# Mutating a nanobody against Endonuclease III

Our target is Endonuclease III: MNEIVRILKDQNTKFAASAITKVAGERDPFLVLISCLLSLRTKDAVTSAASNRLFSLAKTPEGMVGLSTADIENAIYPVGFYRRKSVQIREISKTLIEENDSKVPDEIDDLLKLKGVGRKTANIVVTFGFGKPGIAVDTHVHRISNRLGLVLTKTPDQTEFELRRILPEEYWRDFNDLLVVHGQNVCTPISPRCSECPISRYCRKVGVARSR

Our starting nanobody, numbered sequentially along its chain, is: QVQLVESGGGSVQAGGSLRLSCVASGDIRYIPYMGWFRQAPGKEREGVAALVVVLGFKYYADSVKGRFTVSLDNAKNTVYLQMNSLKPEDTALYYCAAGPKSTFPGDFTELMQYWGQGTQVTVSA

Every structure and outcome here reflects a computational model's reading of the interface, and none comes from an experiment.

## CDR1 and CDR3

We begin with Pro32Phe + Ser102Pro, which ranks far worse than the starting nanobody, our parent sequence. Pro32 rests against the target's Leu150 and Val151, while Ser102 has no consistent partner. The model cannot place this mutant reliably, so we have no new contacts to examine.

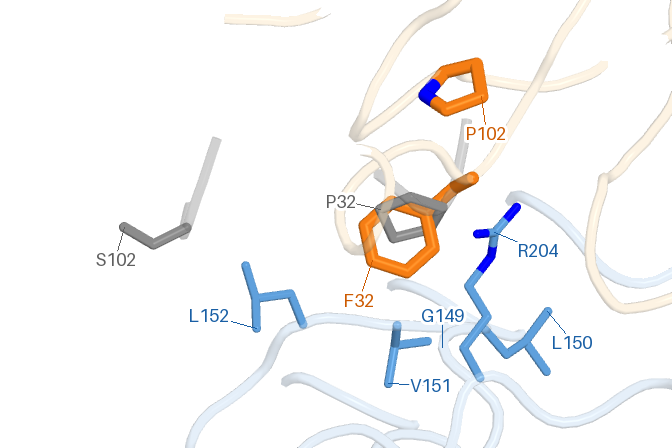
Pro32Phe + Ser102Pro with target Leu150, Val151 and Leu152, showing old side chains in gray, new ones in orange and target residues in blue. Throughout, dashed lines are the polar contacts of just the one model drawn; a bond that most other predictions lack is treated as absent in the text.

Pro32Phe + Phe104Asn also ranks far worse. Phe104 only grazes the target's Arg165, and the mutant's placement is again uncertain. We might suspect the shared phenylalanine, but neither mutant tests it alone.

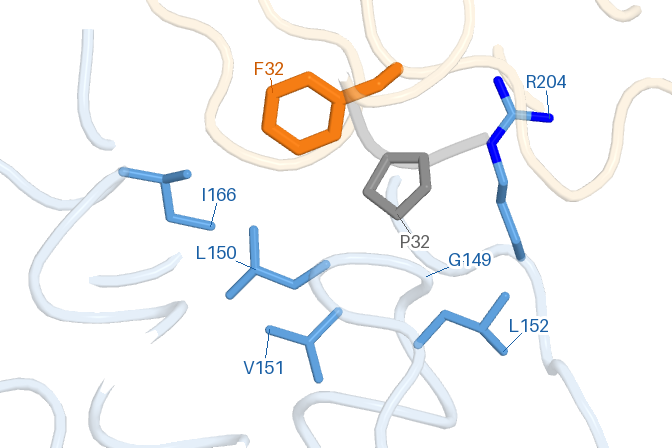
Pro32Phe with target Leu150, Val151, Ile166 and Arg204.

Pro100Tyr + Leu111His is predicted to destabilize the complex greatly. In the parent sequence, Pro100 meets target Leu152 and Leu111 lies against target Arg165. More polar aromatic rings may suit these spots poorly, though no dependable structure emerges to tell us.

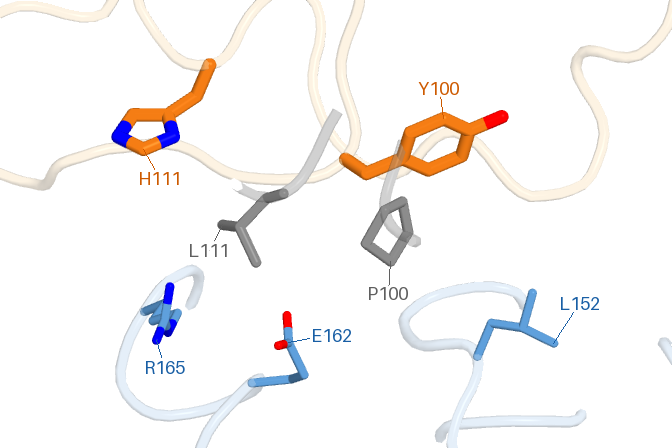
Pro100Tyr + Leu111His with target Leu152, Glu162 and Arg165.

Ser102Pro + Phe108Asn ranks far better. Where serine had no lasting contact, Pro102 nestles against the target's Glu162, Arg165 and Ile166, and its backbone hydrogen-bonds to Arg165. The binder's Phe104 now settles against that arginine too, while Asn108 gives up the faint contact phenylalanine made with it.

Proline restricts the backbone, so it may hold CDR3 in a shape that fits this target helix. But our first mutant also contained it, and we cannot separate its contribution from that of Asn108. Both mutations enter the parent sequence.

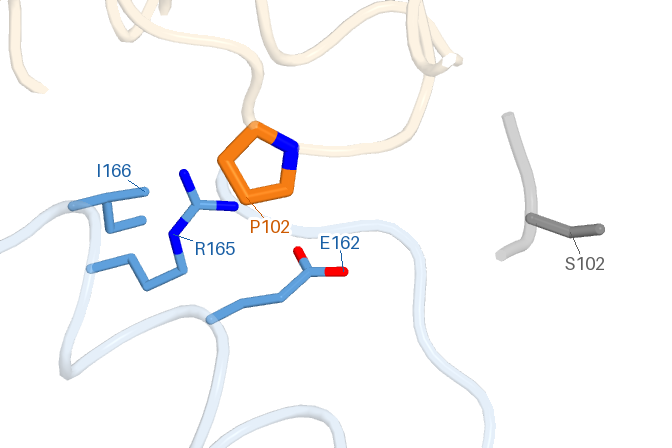
Ser102Pro with target Glu162, Arg165 and Ile166, the old binder overlaid on the new pose.

## The CDR1 tyrosines and position 104

Now take Tyr33Leu + Phe104Tyr, which ranks far below the new parent sequence. Tyr33 hydrogen-bonds to the target's Glu162 and Leu150 backbone and leans on its Ile166. Leucine, shorter and without a hydroxyl, keeps none of this. Residue 104 leaves target Arg165 and Ile166 for Gln158. The disturbance spreads: the binder's Val54 loses Leu150, and Pro102 loses Ile166 and its hydrogen bond to Arg165.

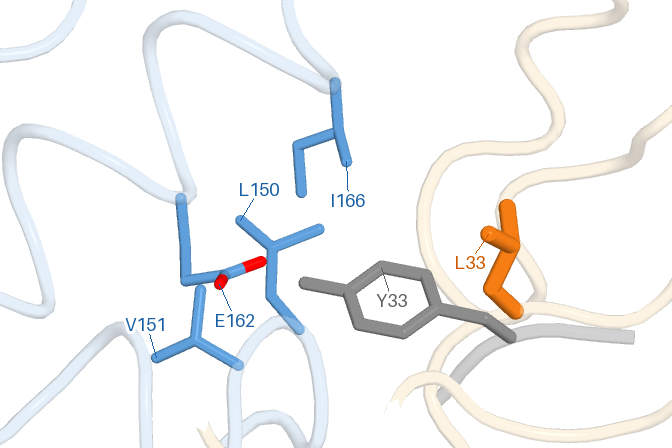
Tyr33Leu with target Leu150, Glu162 and Ile166.

For Tyr30Met + Phe104Ile, the prediction is strong destabilization. Met30 keeps tyrosine's contact with target Val206 and adds Leu152, and the binder's Val53 reaches target Arg204. However, Ile104 only brushes target Arg165, where phenylalanine covered it and Ile166, and Tyr33 loses its bond to target Glu162. Perhaps a branched side chain cannot replace a flat ring against arginine.

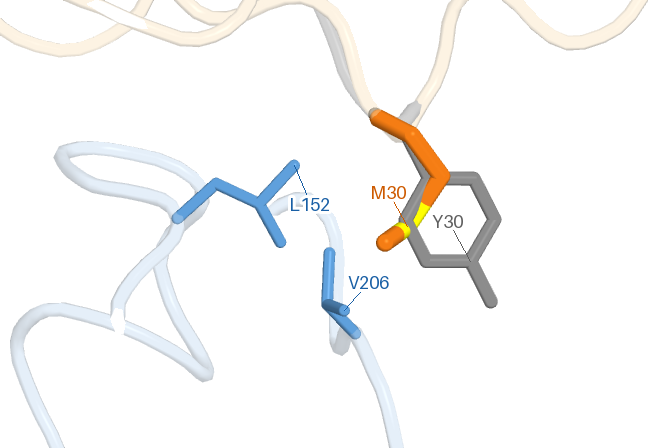
Tyr30Met with target Leu152 and Val206.

Tyr33Phe + Phe104Asp ranks far worse, with no trustworthy pose. One mutation removes the hydroxyl that bonds to target Leu150 and Glu162; the other puts a charge where a ring touched hydrophobic target Ile166. Either could be responsible.

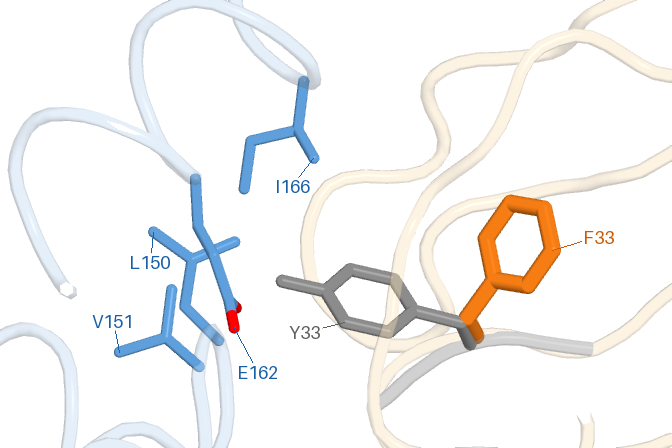
Tyr33Phe with target Leu150, Glu162 and Ile166, the mutant overlaid on the parent's pose.

## CDR2 and the target's hydrophobic surface

Arg29Glu + Val52Met is predicted to destabilize the complex severely. Arg29 skims the target's Arg204 and Val206, and Val52 sits against its Ile166. You might expect glutamate to favor a nearby arginine, yet the model finds no convincing arrangement. The longer methionine may crowd Ile166, although the charge reversal could also matter.

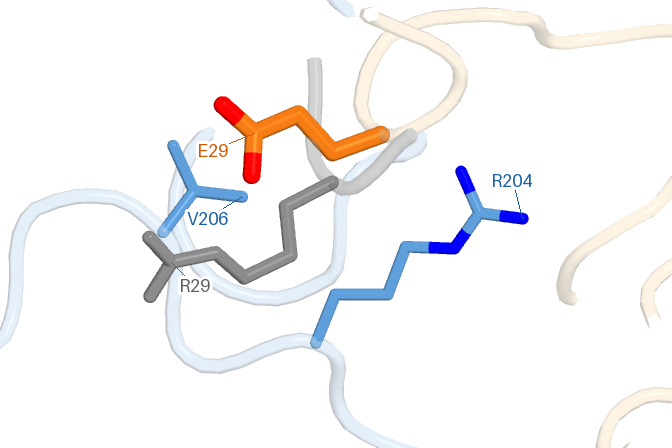
Arg29Glu with target Arg204 and Val206.

What about Val52Thr + Phe104Trp? It ranks far worse and cannot be placed with confidence. Both original residues touch target Ile166. Threonine keeps valine's shape but adds polarity, and tryptophan enlarges the ring, so either might upset that packing.

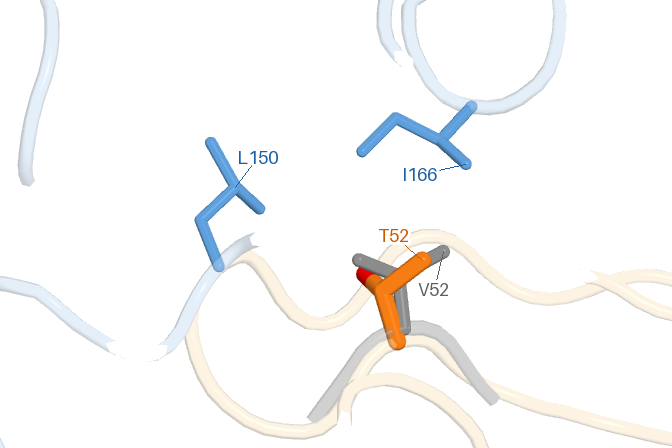
Val52Thr with target Leu150 and Ile166, the mutant superimposed on the parent's pose.

Leu55Tyr + Phe104Trp likewise falls far down the ranking. Leu55 tucks against the target's Ile4 and Leu150, with a backbone hydrogen bond to Asn2. Tyrosine may be too bulky there, but the pose is unresolved, and Trp104 is again a suspect.

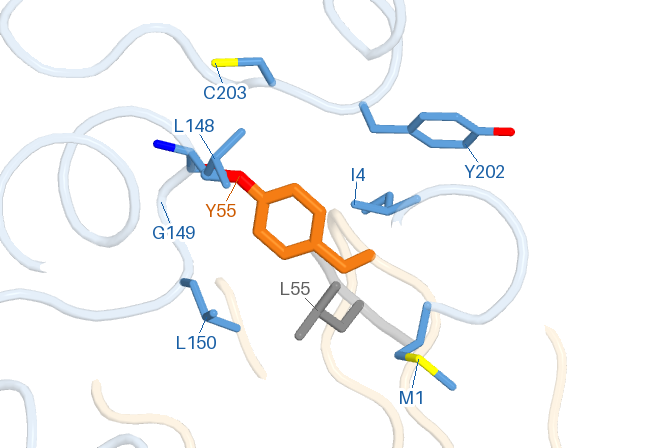
Leu55Tyr with target Ile4, Leu148, Leu150 and Tyr202.

Val52Ile + Asp107Glu ranks worse, though less dramatically. Ile52 preserves the contact with target Ile166, and Glu107 preserves aspartate's salt bridge to target Arg165. Elsewhere, the binder's Pro102 loses touch with target Glu162. Each mutation adds just one carbon, which may be enough to nudge CDR3.

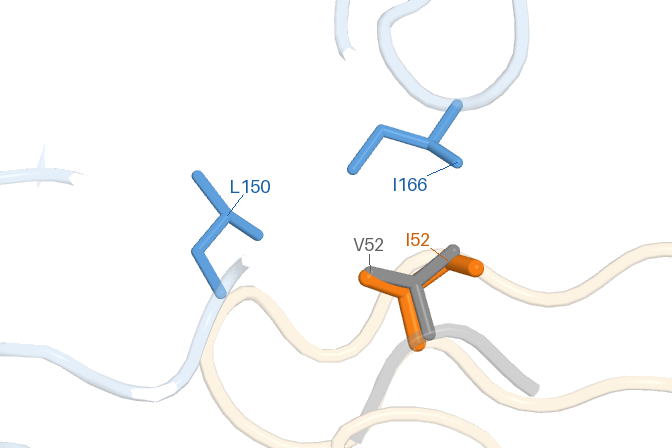
Val52Ile with target Leu150 and Ile166.

With Leu55Ile + Pro100Ser, the complex is predicted to be much less stable. Isoleucine moves the branch point of the side chain facing target Ile4 and Leu150, while serine removes the rigid ring beside target Leu152. Lacking a reliable structure, we cannot say which matters more.

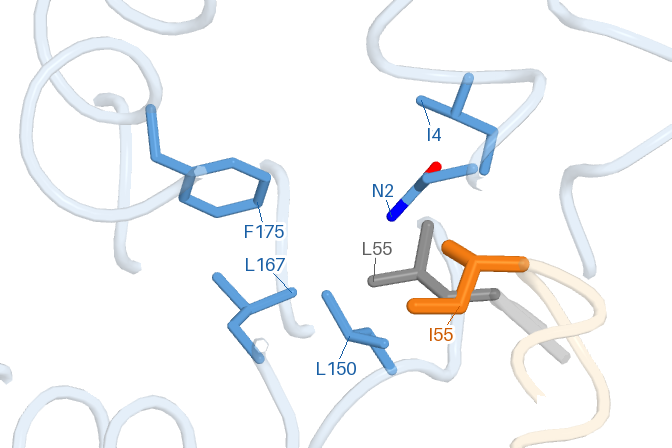
Leu55Ile with target Asn2, Ile4 and Leu150.

Tyr30Phe + Leu55Trp ranks far worse, its placement also in doubt. Position 30, which contacted target Val206, loses only a hydroxyl, whereas position 55 grows considerably. Every replacement of Leu55 has fared badly, suggesting a close fit, though each came with another mutation.

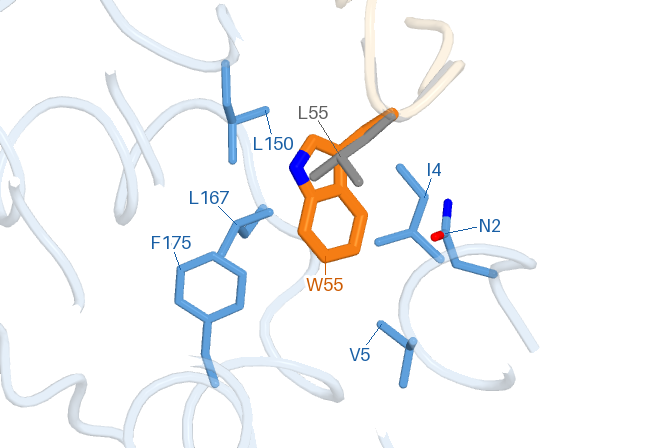
Leu55Trp with target Asn2, Ile4, Val5 and Leu150.

## Facing the target's loops

Ile28Tyr + Pro32Phe is predicted to stabilize the complex. Residue 28 keeps its backbone hydrogen bond to target Arg204. Where Pro32 touched only the target's Val151, Phe32 spreads across Gly149, Val151, Leu152 and Val206. That broader nonpolar packing plausibly helps, even though the binder's Tyr33 loses its bond to target Glu162.

Remember that Pro32Phe appeared in two mutants that ranked far worse. Its partner mutation and the parent sequence both differ now, so its value probably depends on context. We carry both mutations forward.

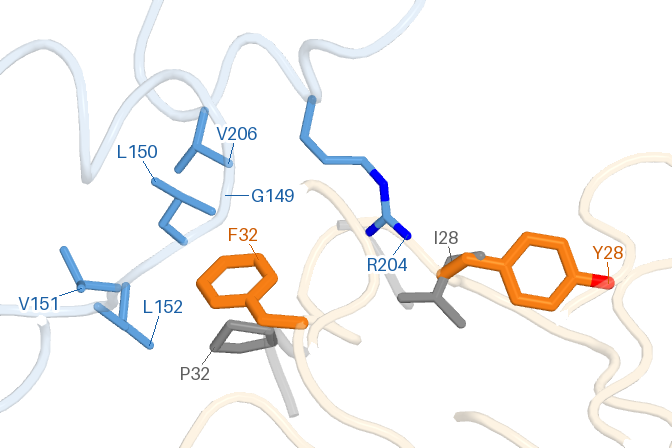
Ile28Tyr + Pro32Phe with target Gly149, Val151, Leu152, Arg204 and Val206.

Phe57Met + Pro102Phe ranks far worse than this updated parent sequence. Phe57 spans the target's Asn2, Leu167, Pro168 and Tyr171, and Pro102 sits on its Glu162 and Ile166. No credible pose results, so we can only infer that losing the broad ring, the backbone restraint or both is costly.

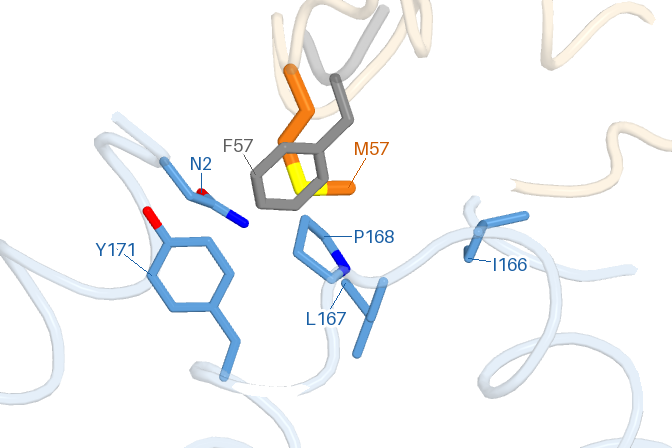
Phe57Met with target Asn2, Leu167, Pro168 and Tyr171.

## The whole interface

Our best design carries Ile28Tyr + Pro32Phe + Ser102Pro + Phe108Asn. It ranks far better than the start, with a confidently predicted interface.

Its sequence is: QVQLVESGGGSVQAGGSLRLSCVASGDYRYIFYMGWFRQAPGKEREGVAALVVVLGFKYYADSVKGRFTVSLDNAKNTVYLQMNSLKPEDTALYYCAAGPKPTFPGDNTELMQYWGQGTQVTVSA

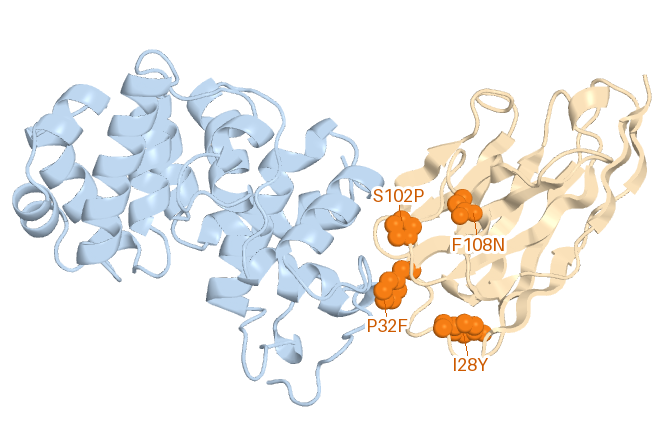
The final complex, with the target pale blue, the binder pale orange and the mutated side chains as orange spheres.

So what does this target want? In CDR1, the predictions favor backbone hydrogen bonds from positions 28, 29 and 31 to target Arg204, and, in this background, aromatic rings at 30 and 32 over target Leu152 and Val206. They favor tyrosine at 33, bonded to the target's Leu150 backbone; its bond to Glu162 appears dispensable.

In CDR2, they favor hydrophobic side chains of the original size: valine at 52 against target Ile166, leucine at 55 against target Ile4 and Leu150, and phenylalanine at 57 by target Pro168. In CDR3, they favor prolines at 100 and 102, with phenylalanine at 104 and aspartate at 107 engaging target Arg165.

They argue against stripping Tyr33's hydroxyl, reshaping Val52 or Leu55, and replacing Phe104. Because every mutation came in a pair, each of these preferences remains an inference.